# Nanobody variants against a bacterial acylphosphatase

The target was a bacterial acylphosphatase: MNQRARIIVKGIVQGVYFRDSTRRKAVDLHVTGIVRNRPDGTVEIVCEGPEEAIKGLIEWCGHGPRGAFVEGLEITWGTCTAEFRDFRIVY

The starting nanobody, numbered sequentially along its chain, was: EVQLVESGGGVVQPGGSLRLSCAASGFTGVILFSYWYRQAAGIERELIASISDGGVTRYADSVKGRFTISRDNSENTMYLQMNSLRAEDTGLYYCVKLFPTGSSGGHIIYKYHWGQGTLVTVSS

Computed backbone of the complex, before any changes:
């Protein structure tokens, strides 16, 4: 039912409101988790929810907000741990 | 090795219809998402439609109700049915797909591949 995914977004993705836009999309999709910038210039998302909701978030991450340029994604699927109650930006 | 070939562009009158096709080859695995983008002269590329591996579709507001993205059951060909065409729909239309390119450490790496584009001209 609920699944877990780690998504690494690569490209020109920091400094373009990517994290805030991801949070808004995740709330709309009822996906819980976190999003953060990584030191290597990527954006990392760890999320949990129904598989189709997570796929909706992945689709959005593939193009991102205006100003972003997404080159690729790394996606790891895993077992839901139910550790998240909402979706947050983490620093 | 991955190839995307668009076809179906052309010249059409306002109010007319066109059907674009995108044939994909040279890959293994599941294409996670497929997209149509368009680019008018002097303007940034616009995402107009997407379809997931599960068949979920999304559309830009500018084309909702007029354009329909679909795919063949064989999953090698994607289509864009464009109805009620307007002059502002003129542009170069690109097929774009998110392909699996490999795996590392138990995860799948996906990258975008872009076709060459097919030209749509809507003029009276």
């Amino acid at each position: 039912m609920n699944q877990r995914a780690r998504i690494i977004v690569k490209g020109i993705v920091q400094g373009v409101y990517f994290r805030d836009s991801t949070r808004r999309k995740a709330v709309d999709l009822h996906v819980t988790g976190i999003v953060r910038n990584r030191p290597d210039g990527t954006v990392e998302i760890v999320c949990e929810g129904p598989e189709e909701a997570i796929k909706g978030l992945i689709e959005w991450c593939g193009h991102g907000p205006r100003g972003a340029f997404v080159e690729g994604l790394e996606i790891t699927w895993g077992t839901c741990t139910a550790e998240f109650r909402d979706f947050r930006i983490v620093y | 090795e991955v190839q995307l070939v668009e076809s179906g562009g052309g010249v059409v009158q306002p109010g007319g219809s066109l059907r674009l096709s995108c044939a994909a080859s040279g890959f293994t695995g599941v294409i996670l998402f497929s997209y149509w983008y368009r680019q008018a002269a002097g303007i940034e590329r616009e995402l107009i439609a997407s379809i997931s591996d599960g068949g979920v579709t999304r559309y830009a507001d500018s084309v909702k109700g007029r354009f329909t993205i679909s795919r063949d059951n064989s999953e090698n060909t994607m289509y864009l049915q464009m109805n009620s065409l307007r002059a502002e729909d003129t542009g170069l239309y690109y097929c774009v797909k998110l392909f699996p390119t490999g795996s590392s450490g138990g995860h799948i790496i996906y990258k975008y591949h872009w076709g060459q584009g097919t030209l749509v001209t809507v003029s009276s």

All structures and binding changes described here were predicted by computation, and none was measured.

## CDR3 and CDR2 near the target's glutamates

With K111→R in CDR3, the binder's predicted affinity was essentially preserved. The lysine had only grazed target E71. In a shifted pose, the arginine formed a salt bridge with target E74 but also came close to the positive charge of target K10, so attraction and repulsion may have cancelled. The starting design remained the running best.

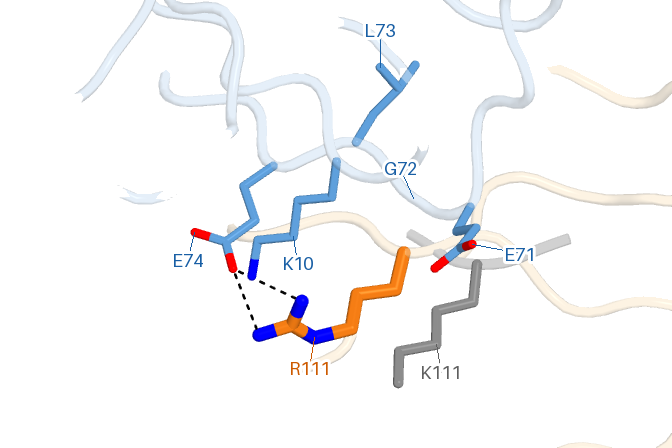
Binder K111→R, with the old side chain in gray, the new one in orange, and target residues including K10, E71 and E74 in blue. Each close-up shows one of several predicted models, with close polar atoms joined by dashes; only those that persist from model to model count as bonds in the text.

For binding to the target, S50→R in CDR2 was predicted to be detrimental. The small serine had sat at the edge of target E59, and the arginine variant could not be placed on the target reliably. The longer side chain may have lacked room, but there were no contacts to confirm that. Serine stayed.

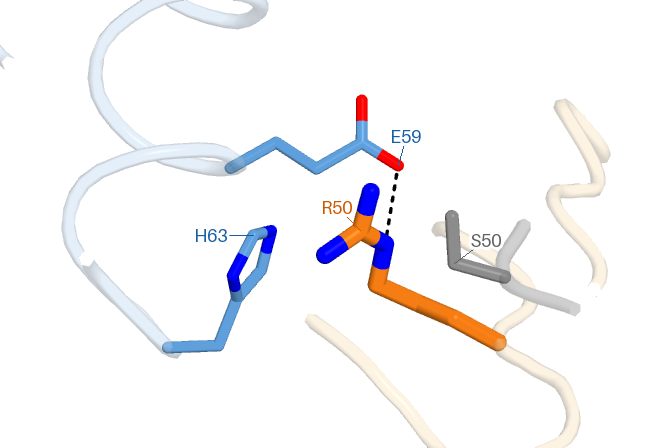
Binder S50→R beside target E59 and H63.

## CDR3 along the target's strand

When Y112→I was introduced, the modelled complex was far tighter. The tyrosine had rested against target V70 and E71 and hydrogen-bonded to the backbone of target G62. Isoleucine packed against all of these and made a backbone-to-backbone hydrogen bond with E71.

The pose shifted too, bringing binder Y35 onto E59 and G62 in the target's helix. A smaller aliphatic side chain probably let the binder settle against strand and helix together. This variant became the running best.

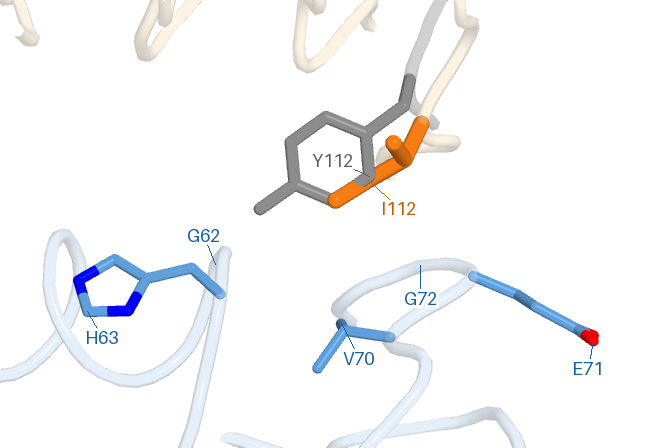
Binder Y112→I among target G62, V70 and E71.

The I109→N variant was probably a better binder, by the prediction, and was carried forward. The isoleucine had packed against target E74, whereas asparagine only brushed target K10, L73 and E74. Binder I112 also lost its packing on target G62. These contacts did not explain the gain, although a polar amide may suit charged neighbors better than a hydrocarbon does.

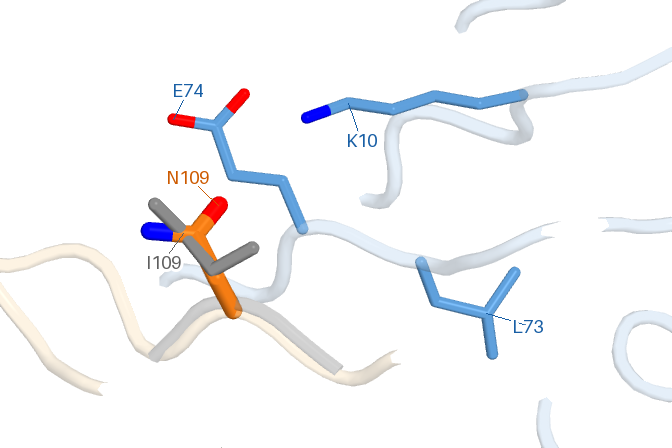
Binder I109→N near target K10, L73 and E74.

The computed change in binding for Y110→V was a large decrease, so tyrosine was kept. Both residues made a backbone hydrogen bond with target L73, but the tyrosine lay against target I75 while valine leaned on L73. Binder L98 lost its own packing on L73. New contacts at binder G106 and I112 did not compensate, suggesting that the ring's reach across this hydrophobic stretch mattered.

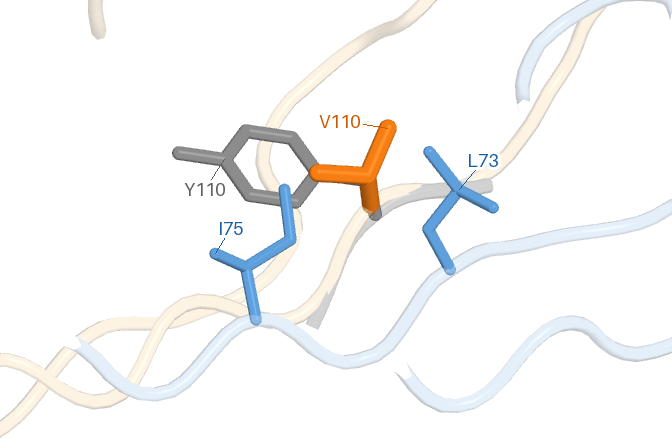
Binder Y110→V with target L73 and I75.

Where I108→Y was made, predicted affinity climbed, giving a new running best. Tyrosine kept the isoleucine's backbone hydrogen bond with target I75 and added packing against target W77. Nearby, binder G106 gained a backbone hydrogen bond with W77. An aromatic ring is a natural partner for tryptophan, and it may have helped extend the pairing between CDR3 and the target's strand.

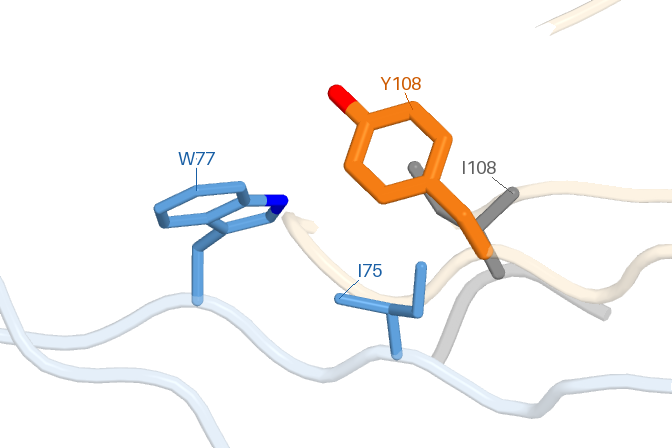
Binder I108→Y with target I75 and W77.

## The helix and the neighboring strand

The CDR1 mutation F33→W was predicted to be neutral for binding and was not retained. Phenylalanine had packed on target I58 and E59. Tryptophan lay farther along the helix, over target E59, G62 and H63, and hydrogen-bonded to the E59 backbone. Binder S50 and S52 gained hydrogen bonds, but binder Y35 lost its packing on target E59 and G62, apparently an even trade.

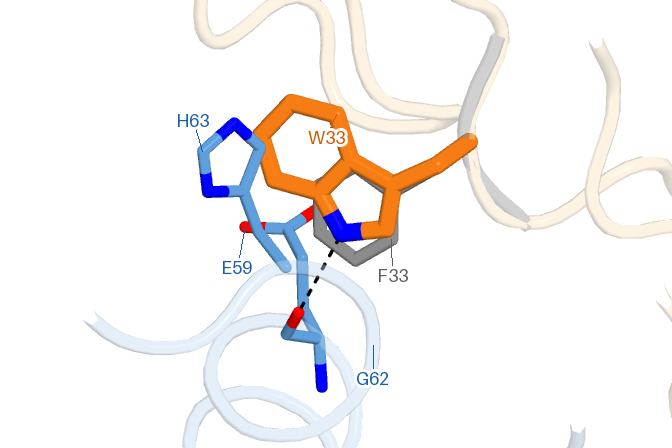
Binder F33→W beside target E59, G62 and H63, with the old binder laid onto the new pose.

With L98→M in CDR3, the modelled complex was tighter, and methionine joined the running best. Both side chains packed against target L73, and the only added contact was between binder F33 and target K55. The longer, more flexible methionine may have fitted this hydrophobic spot better, though the contacts alone did not establish that.

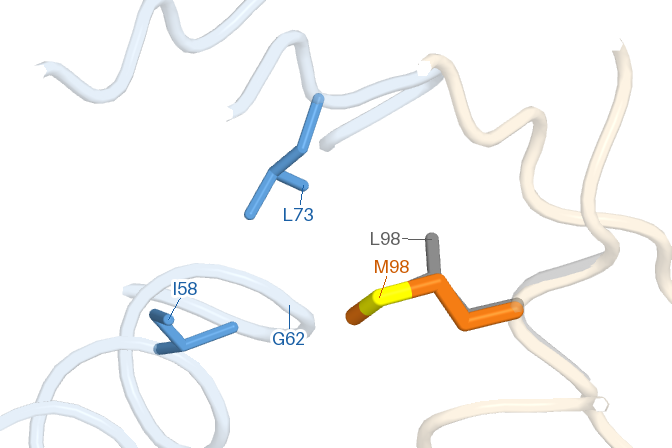
Binder L98→M near target I58, G62 and L73.

G106→H came out of the prediction as probably a neutral change. Histidine kept the glycine's backbone hydrogen bond with target W77 and added packing against that residue. With binder Y108 already lying on W77, further contact may have had little to offer. Glycine stayed.

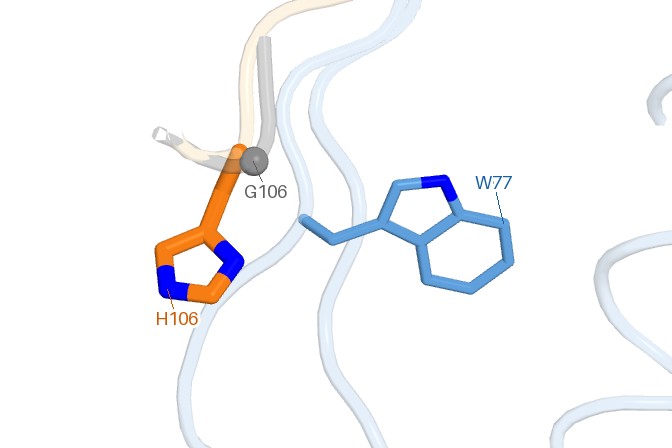
Binder G106→H beside target W77.

For the reversion I112→Y, the computed effect on binding was a large decrease. Tyrosine returned to hydrogen-bonding with the backbone of target G62, giving up the isoleucine's packing on target V70 and E71 and its backbone bond to E71. Binder Y35 lost its hold on target E59 and G62. This mirrored the earlier swap, supporting the idea that position 112 affected how CDR1 met the helix. Isoleucine was retained.

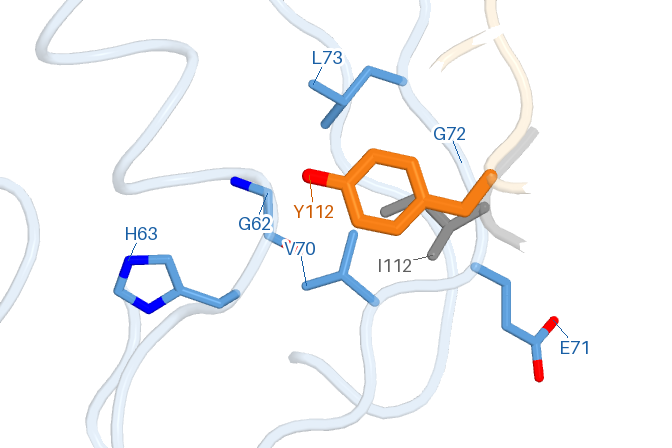
Binder I112→Y among target G62, H63, V70 and E71.

When M98→Q was made, predicted affinity fell sharply, so methionine stayed. Glutamine is similar in length but ends in a polar amide, and it scarcely reached target L73, where methionine had packed. Binder Y35 also lost packing on target G62 and H63, and the salt bridge from binder D53 to target K55 disappeared. The site seemed to need hydrophobic character as well as reach.

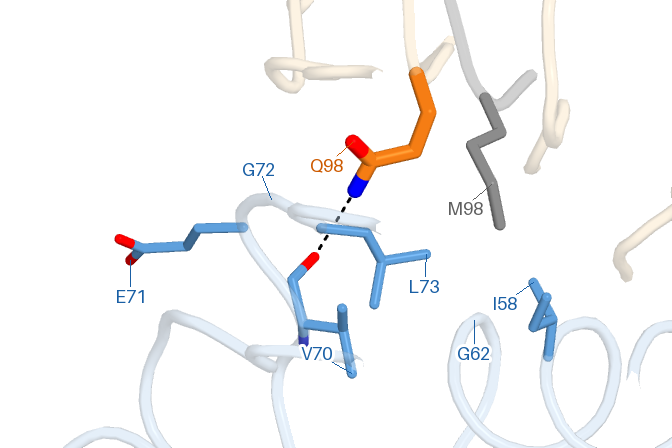
Binder M98→Q with target residues including I58, G62, V70 and L73.

For predicted binding, G106→A was neutral, and the running best was unchanged. Alanine preserved the backbone hydrogen bond with target W77 and added packing there, as histidine had. That such different side chains fared alike suggested that the backbone did the useful work at this position.

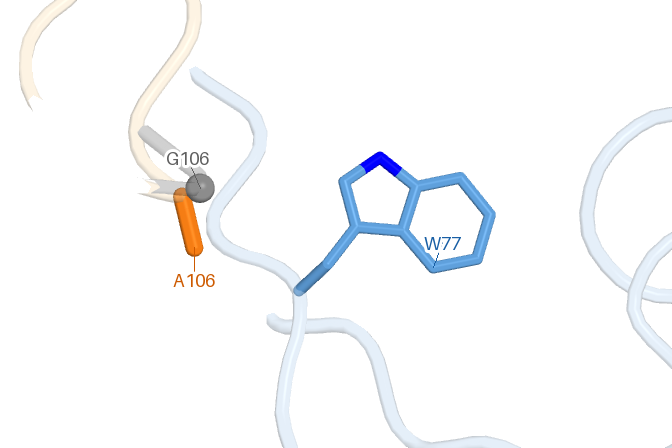
Binder G106→A beside target W77.

Once M98→N was introduced, the complex was predicted to be far weaker, and the variant was dropped. Methionine had packed on target L73, but no dependable binding arrangement emerged with asparagine, so its contacts could not be read. Being both polar and shorter, it plausibly shared glutamine's mismatch with this hydrophobic site.

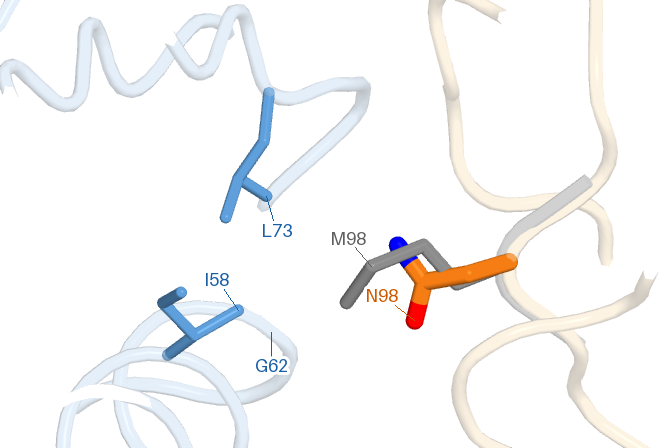
Binder M98→N laid onto the earlier design's pose, near target I58, G62 and L73.

G106→N was probably another neutral change in computed binding. Asparagine kept the backbone pairing with target W77, packed against it and added a further hydrogen bond to its backbone. Extra hydrogen bonds can be worth little when they merely replace bonds to water, which may have been the case here. Glycine again remained.

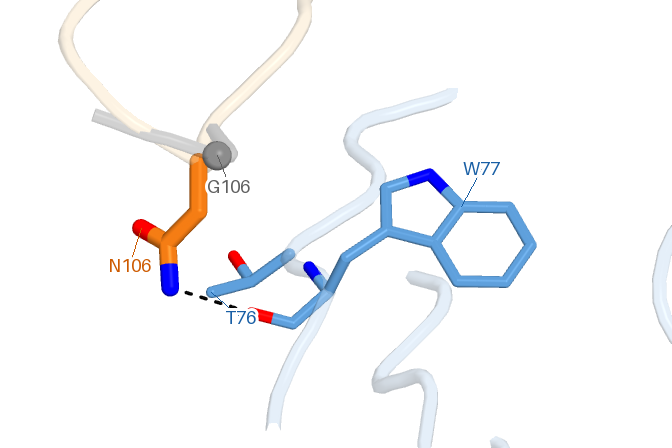
Binder G106→N with target T76 and W77.

## Around target K55 and E71

The predicted change in binding for D53→T in CDR2 was a decrease, so aspartate was kept. It had formed a salt bridge with target K55, whereas threonine found no lasting partner. Binder F33 also lost its packing on K55, and binder Y35 moved its hydrogen bond from target E59 to G62. Despite some new contacts elsewhere, the charge pair seemed to matter for holding the binder in place on the helix.

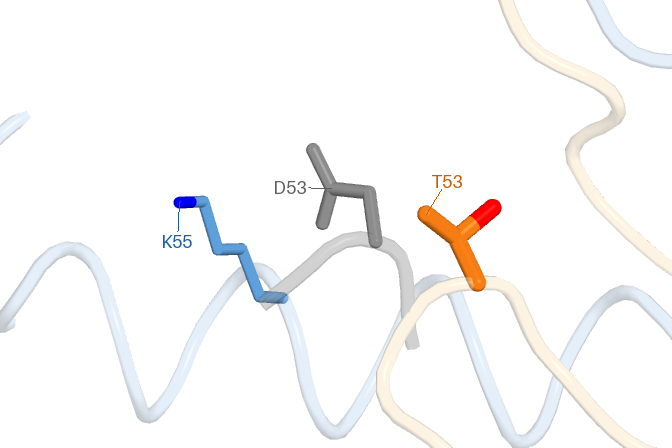
Binder D53→T beside target K55.

Where I112→L was made, modelled affinity held steady, and isoleucine stayed in the running best. Leucine reproduced both the packing on target V70 and E71 and the backbone hydrogen bond with E71. The position appeared to favor a medium-sized aliphatic residue, with little regard for where the chain branched.

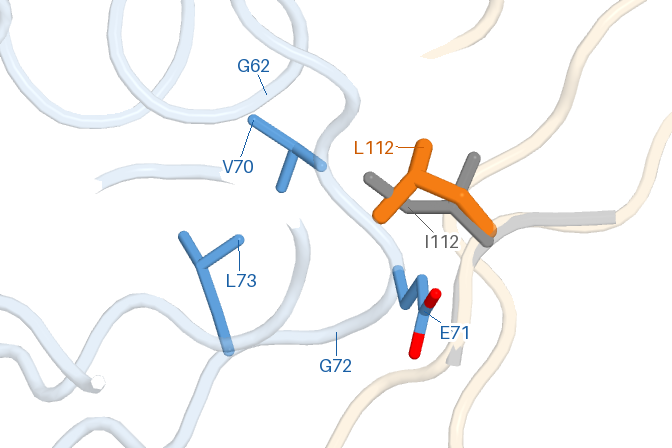
Binder I112→L among target G62, V70, E71 and L73.

Tried again on the current running best, K111→R was predicted to be neutral for binding and was left out. This time arginine made no salt bridge, and like the lysine it only skimmed target E71 and G72. Neither side chain seemed to contribute much to the interface.

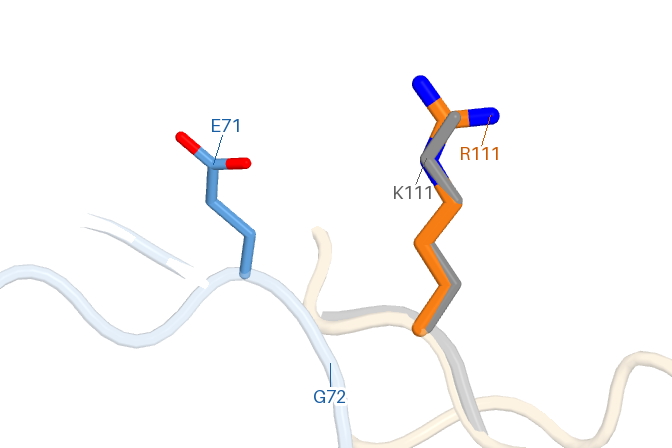
Binder K111→R near target E71 and G72.

## CDR1 against the helix

When F33→R was introduced, the modelled complex was far weaker. Phenylalanine had covered target K55, I58 and E59. Arginine hydrogen-bonded to the E59 backbone and packed on target E59 and G62, but left K55 and I58, while binder Y35 lost its contacts with target E59 and H63. The new contacts were probably a poor exchange for the ring's packing, and phenylalanine stayed.

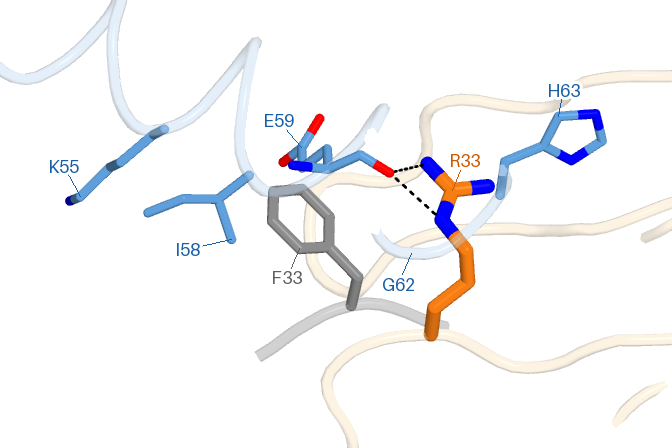
Binder F33→R against target K55, I58, E59, G62 and H63.

The F33→K variant was, by the prediction, probably a much worse binder, and it too was set aside. Lysine formed a salt bridge with target E59 and hydrogen bonds to the E59 backbone and target H63. However, the ring's packing on target K55 and I58 was gone, and binder Y35 and S50 lost their hydrogen bonds to E59. Since binder R58 already paired with that glutamate, another positive charge may have done little but displace existing partners.

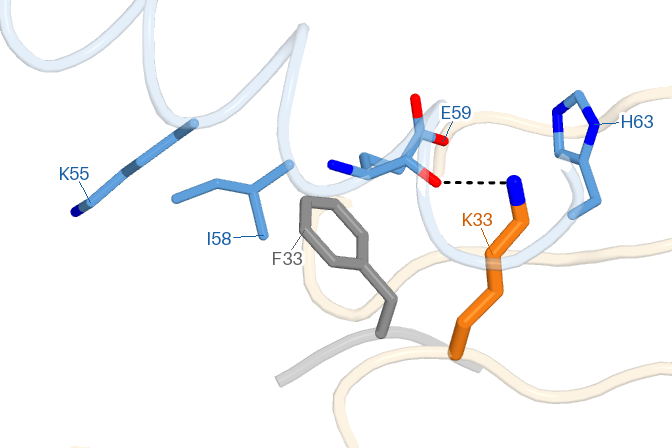
Binder F33→K against target K55, I58, E59 and H63.

## The interface as a whole

The best design overall carried L98→M + I108→Y + I109→N + Y112→I. Its interface was modelled with confidence, and it was predicted to bind far better than the start.

Its sequence was: EVQLVESGGGVVQPGGSLRLSCAASGFTGVILFSYWYRQAAGIERELIASISDGGVTRYADSVKGRFTISRDNSENTMYLQMNSLRAEDTGLYYCVKMFPTGSSGGHYNYKIHWGQGTLVTVSS

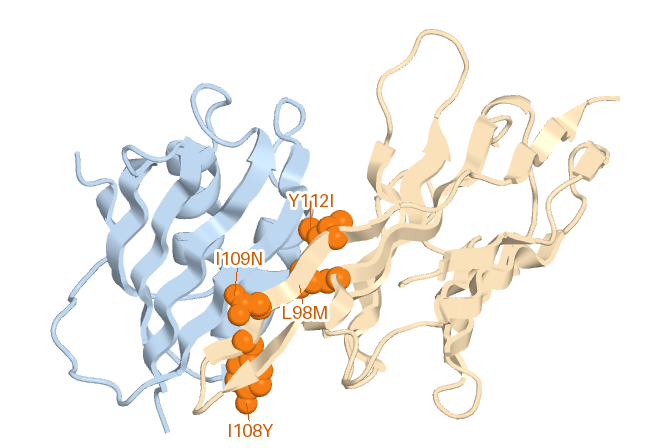
The whole final complex, with the target in pale blue, the binder in pale orange, and side chains that differ from the start as orange spheres.

Along the target's strand, the predictions favored a CDR3 that paired backbone to backbone, with binder positions 112, 110, 108 and 106 meeting target E71, L73, I75 and W77. They preferred isoleucine or leucine at binder 112, tyrosine at 110 and 108 to cover target I75 and W77, and methionine at binder 98 against target L73. Asparagine suited the charged surroundings of binder 109, while 106 and 111 were indifferent to the substitutions tried.

On the helix, they favored an aromatic ring at binder 33, an aspartate at binder 53 facing target K55, and a small serine at binder 50, which joined binder Y35 and R58 around target E59. The binder changes to avoid were polar amides at 98, tyrosine at 112, valine at 110, loss of the charge at 53, and long positive side chains at 33 or 50, however inviting the target's nearby glutamate looked.